# Fitting a minibinder to a putative endonuclease domain

The target is a putative restriction endonuclease domain-containing protein from Symmachiella, and the sequence used here may cover just one domain. Its binding site combines a helix, carrying lysine, serine and arginine, with neighbouring strands and acidic loops.

Target sequence: MATTILITAEEYLLQAESDRPTELVKGVIYTMNPPGFRHGQICSRIAFLLQGFLEENPTGTVVCNDSGVITQRNPDTVRGADVAYYSYQTVPRGQAPEGYPPGPPDIVFEVLSPNDQVANIKQKTSEYLRVGVAVVCVVDDRQRSITTYRARDQTDVLDETDELTFPNEMPGFVVPVAKIFA

The starting design was a 72-residue minibinder that met this surface with two helices.

Starting sequence: MTRRERLEKKAEQLRYIIGVDEAYMNLVLESLAQVPPGSEASKEGWAEYNMQRGFRDYDLAKLAATEAALAQ

Co-folded model of the target and the binder:
């Protein structure tokens, strides 16, 4: 009888590079659909806008390219966040960790692809919030909207006429939502 | 865009998001029907359901306020 051994977040970090994106879900590695052009374009715009602000207002570090976030232990789940922001309280300036950061990001962006299942994005959102991410932004290019989720049931739907702000996490950051979808 | 047009668009967006929330909540209930009561899977499912209900209810309150503003 074969016994399946569940993979830890640390073992997952050391895996050989795959020709497709992956995630670790409850100790099992799953392959993901490769992202499309528009997905990458939107991720690039978000990262650029965040980094531009942080150059003048250094409060933390933005990371992208599916940087791993541990959302569960025993068994372990690791999600590849499209874009994430870690304050200097979590990852001190100049101290990029070799592996996973000591805590979750303050902000996570998940940019929807055309084939994403609603249930999967809902599950990821719940996971991020449960581990202490302060705000999860689901970016929907088809609706041209960003839905933000915070603790205590707070949600907000932003369209291209609105501005995206993070008054607790990045005070002074203000960008038109239209810039993200441009 | 006029104030009325902006409010109507916001209401439409809220109705869309509420519909997505409710569809997902139903999927969680269907999943819960397949697991033993009191199991860890059952506890996780109810926690997920309750979180999504919280978000749905928050959006319902915002929709009601938006519709009230349109009636003025």

All structures and binding effects here were computed and would need experimental confirmation. Each mutant was built from, and compared with, the best design up to that point, called the parent sequence.

## Along the target's helix

Applied to the starting design, V20E was predicted to favor binding. The valine on binder helix 1 had only grazed target V118 and K122. Glutamate packed against V118 and formed a salt bridge with K122, which probably outweighed the loss of binder Q52's hydrogen bond to that lysine. The edit was carried forward.

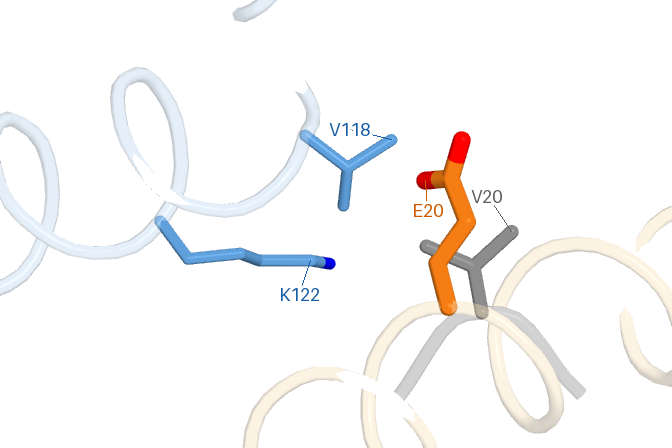
V20E beside target V118 and K122, with the old side chain in gray, the new one in orange and target residues in blue. In every panel, a dashed line is a polar contact in that particular model; only those that persist from model to model count as bonds in the text.

Put simply, E48H made the modelled binder stick less tightly. On helix 2, E48 had hydrogen-bonded to target S126 and paired with R130. Histidine bonded to both Q123 and S126, but the salt bridge disappeared, as did binder Q52's bond to S126. A mostly neutral ring was probably a poor substitute for an acid beside arginine, and E48 stayed.

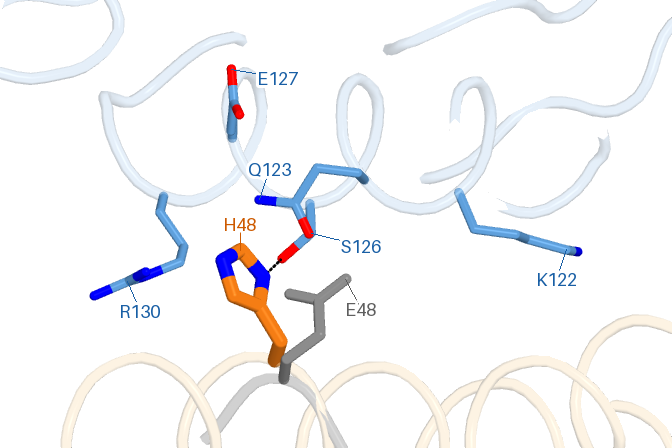
E48H with target Q123, S126 and R130.

E20K was a large loss for predicted binding. Glutamate had met target V118 and K122, whereas the lysine mutant could not be placed on the target with confidence, so its contacts were unknown. Repulsion between the new positive charge and K122 was a plausible cause. The parent sequence kept E20.

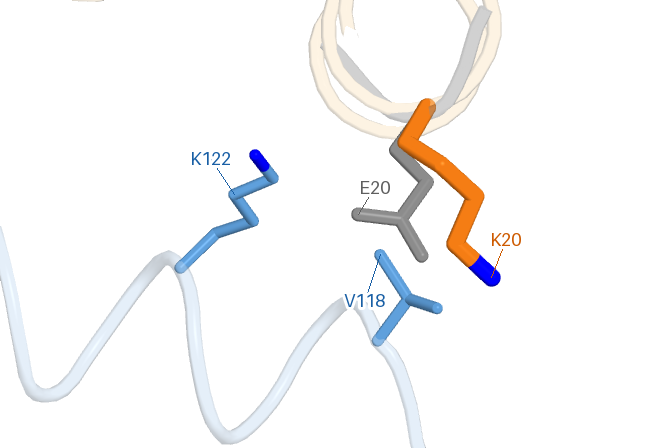
E20K laid onto the earlier design's pose, near target V118 and K122.

## The strand around target T155

With D59L, the binder's computed affinity rose. The aspartate on helix 2 had hydrogen-bonded to target T155, and leucine packed against it instead. Binder L14 also reached target V157, and K10 paired with target D159, while a few contacts lapsed, including binder E44's salt bridge to target K26. Removing a negative charge near the target's aspartates may have helped. This mutant became the parent sequence.

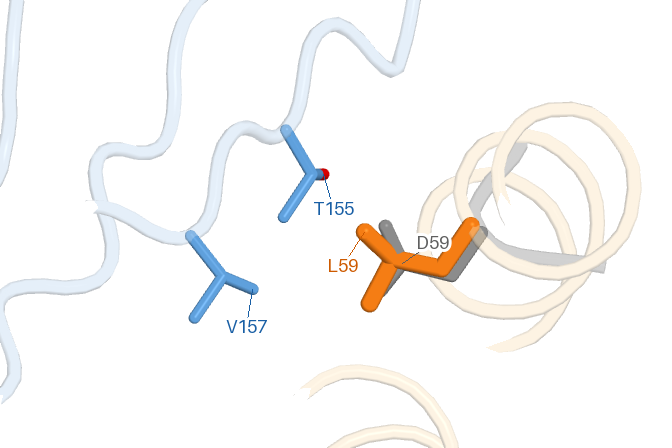
D59L beside target T155 and V157.

Applied together, Q52E/Y58A/L59H were predicted to favor binding. Position 52 traded a hydrogen bond to target S126 for a salt bridge to K122, which binder E20 gave up. Alanine at 58 shed most of tyrosine's packing on target D153, Q154 and T155. Histidine, which offers both a flat ring and polar nitrogens, packed on target Y149 and T155 and restored the hydrogen bond to T155. No single edit could be credited, and all three were kept.

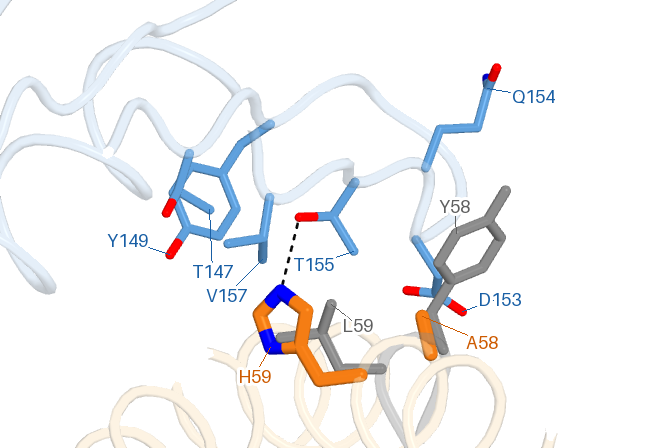
L59H and Y58A with target Y149, D153, Q154 and T155.

## The middle of the interface

M51E made the modelled binder stick far less tightly. Methionine on helix 2 had rested against target S126 and R130, but glutamate found no stable partner, despite the arginine in that patch. The spot seemed to call for a flexible, nonpolar side chain more than another acid near binder E48 and E52. M51 stayed.

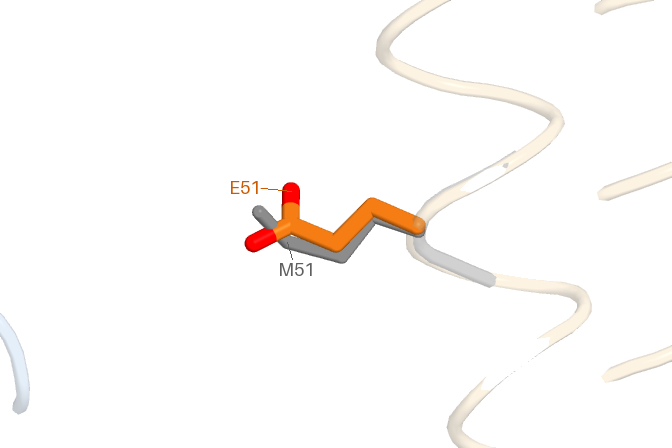
M51E, with the old binder laid onto the new pose.

Y24H/M51L/H59Y was a large loss for predicted binding. Histidine at 24 packed on target A119 and K122 as tyrosine had, while leucine at 51 kept S126 but lost R130. Tyrosine at 59 retained the bond to target T155 and shifted its packing from Y149 to V157. Binder K10 and K62 also lost salt bridges to target D159 and D156, respectively. The damage could not be pinned on one edit, and none was kept.

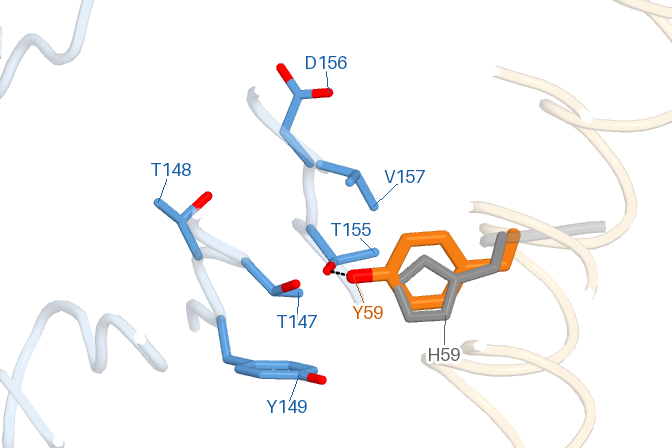
H59Y with target Y149, T155 and V157.

With Y16D/Y24M/M51L, computed affinity fell. Aspartate at 16 hardly reached target Q143, where tyrosine had packed, and methionine at 24 preserved the contacts with A119 and K122. Leucine at 51 again missed target R130, hinting that methionine's reach mattered, although the accompanying edits left that uncertain. The parent sequence stood.

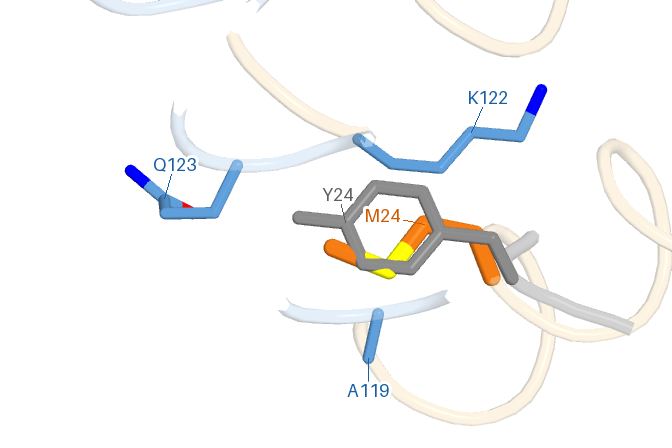
Y24M beside target A119, K122 and Q123.

## The rim near target T161

Applied to the parent sequence, R6S was binding-neutral in the predictions. Arginine near the start of helix 1 had leaned on target T161, and the shorter serine only brushed it. This peripheral contact apparently contributed little, and the edit was not adopted.

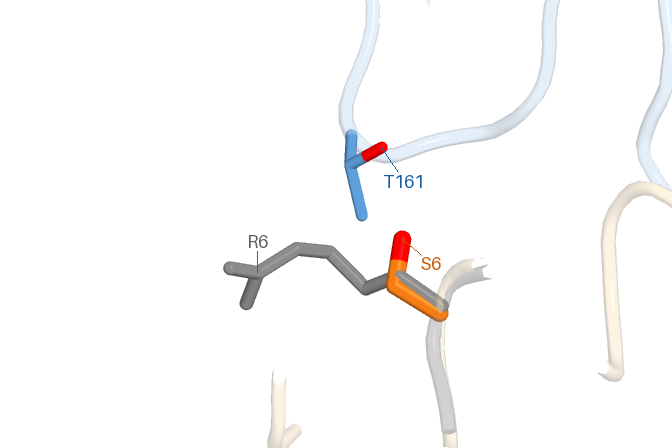
R6S beside target T161.

## Helix 2 and its neighbours

E20V/M51Q/A58Y made the modelled binder stick much less tightly. Valine at 20 still packed on target V118, and the restored tyrosine at 58 covered Q154 and T155. Glutamine at 51 replaced packing on target S126 and R130 with a hydrogen bond to S126, while binder K62 lost its bond to the T155 backbone. Lost methionine packing may have contributed, but two earlier edits were also reversed. The mutant was dropped.

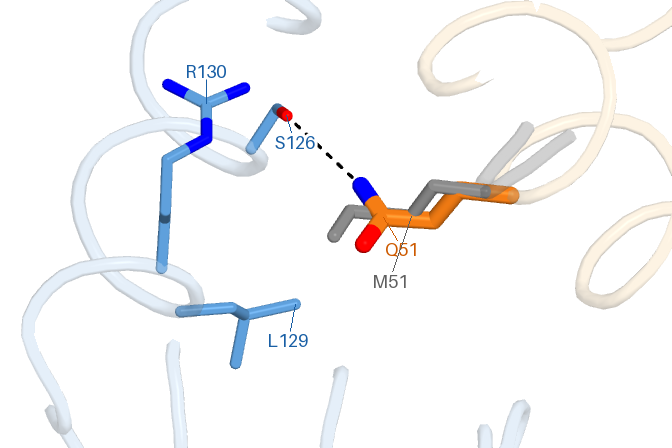
M51Q with target S126, L129 and R130.

E48W was a loss for predicted binding. Tryptophan spread across target S126, E127 and R130, but gave up glutamate's hydrogen bond to S126 and salt bridge to R130. As with histidine, extra packing did not seem to repay the missing charge pair, so E48 remained.

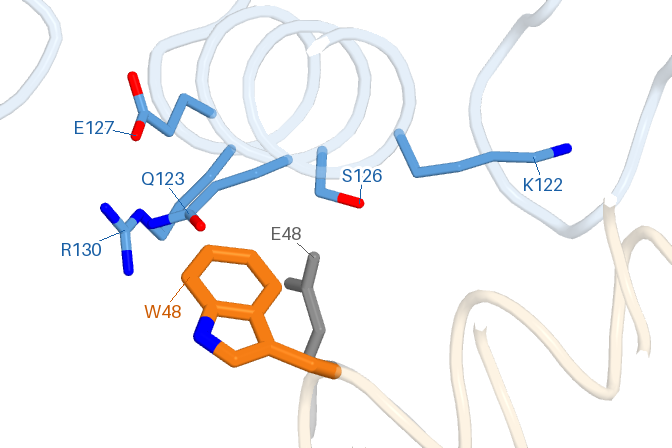
E48W with target S126, E127 and R130.

With Y16H/F55I/H59L, computed affinity fell sharply. Histidine at 16 still met target Q143. Phenylalanine at 55 had spanned target L129, Y149, D153 and T155, whereas isoleucine reached only Y149. Leucine at 59 kept its packing on T155 but lost Y149 and the hydrogen bond, and binder E52's salt bridge to target K122 broke too. Leucine had served well in an earlier parent sequence, so F55I was a reasonable suspect, though it was never tested alone. None was carried forward.

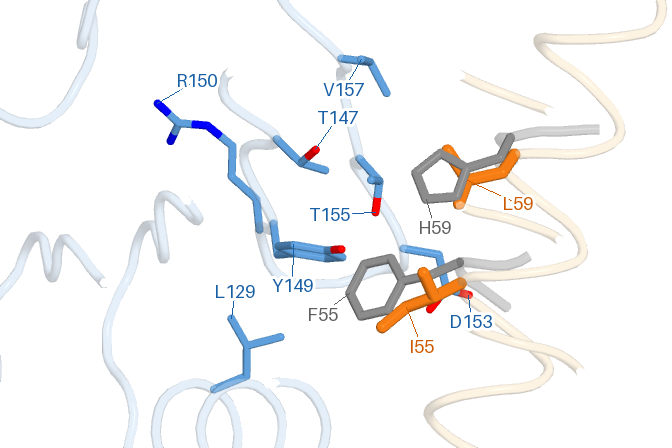
F55I and H59L with target L129, Y149, D153 and T155.

Applied together, A47I/E48S/E52L were predicted to disfavor binding. Position 47 exchanged a backbone hydrogen bond to target R130 for packing against it. Serine at 48 and leucine at 52 made only glancing contacts, giving up salt bridges to target R130 and K122. Binder E20 regained its pairing with K122, but removing both acids from helix 2 probably cost more. The parent sequence was retained.

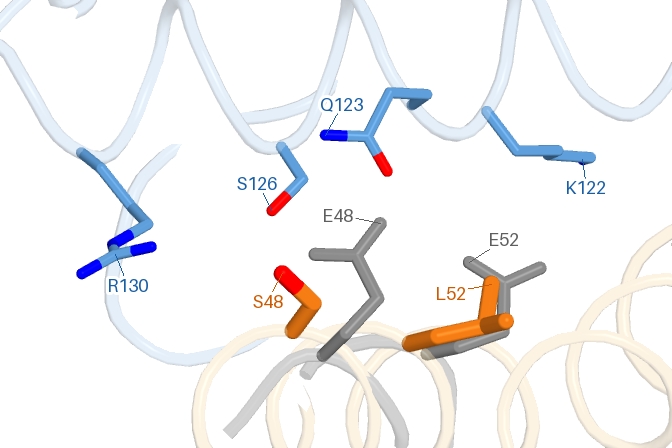
E48S and E52L with target K122, S126 and R130.

## Helix 1 against target V157 and Q143

L14T left the modelled binder sticking about as tightly as before. Leucine had packed on target V157, which the smaller threonine scarcely reached. Binder I17 also lay against that valine, perhaps making the contact dispensable. The parent sequence kept L14.

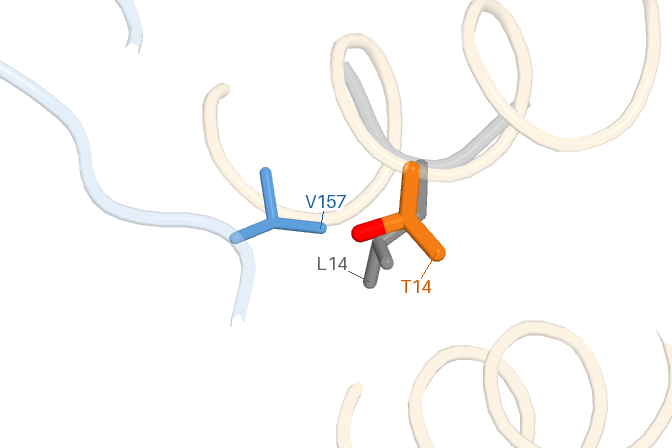
L14T beside target V157.

Y16F was predicted to be binding-neutral. Both rings packed on target Q143, suggesting that tyrosine's hydroxyl added little there. The edit was not kept.

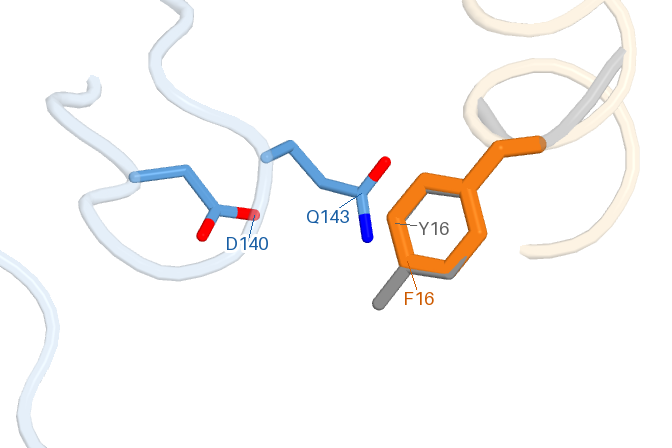
Y16F with target D140 and Q143.

With I17L, computed affinity held roughly steady. Isoleucine's packing on target V157 gave way to light contacts with K122, T147, Y149 and V157, while binder E44 regained its salt bridge to target K26. These changes may have balanced out, and I17 stayed.

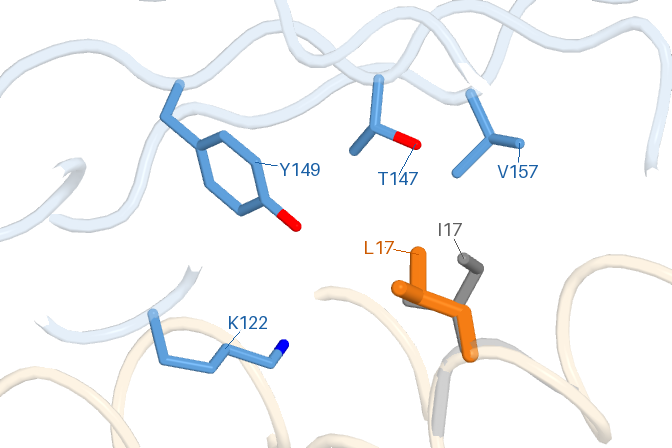
I17L with target K122, T147, Y149 and V157.

## What this target wants

The best design overall carried V20E/Q52E/Y58A/D59H relative to the start. It was predicted to bind far better than the starting design, with a confidently modelled interface.

Final sequence: MTRRERLEKKAEQLRYIIGEDEAYMNLVLESLAQVPPGSEASKEGWAEYNMERGFRDAHLAKLAATEAALAQ

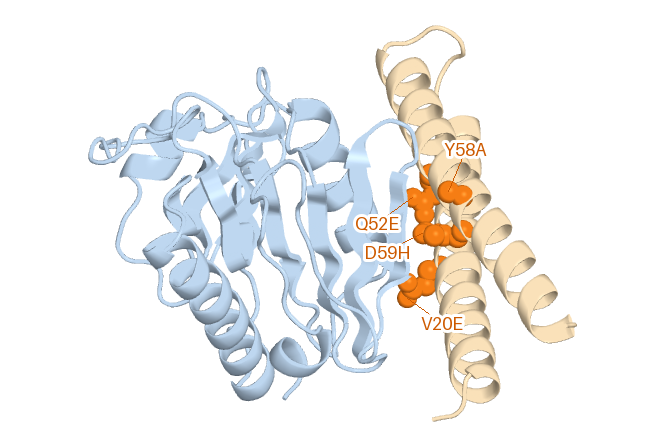
The final complex, with the target in pale blue, the binder in pale orange and side chains that differ from the start as orange spheres.

The predictions favored acids facing the target's basic helix: binder E48 for S126 and R130, and E20 and E52 near K122, although only E52 of that pair held a salt bridge in the final model. They also favored flexible, nonpolar M51 against target S126 and R130. Along the strands, the favored arrangement had aromatic F55 across target L129, Y149 and T155, with an uncharged side chain at 59. The evidence for F55, and for histidine over leucine at 59, came only from combined edits.

Binder K10, D21, Y24 and K62 supplied further contacts, but none was tested alone. Positions 6, 14, 16 and 17 tolerated the single edits tried. The predictions argued against a positive charge at 20, an acid at 51, and trading E48's salt bridge for a ring, even one that touched more of the target.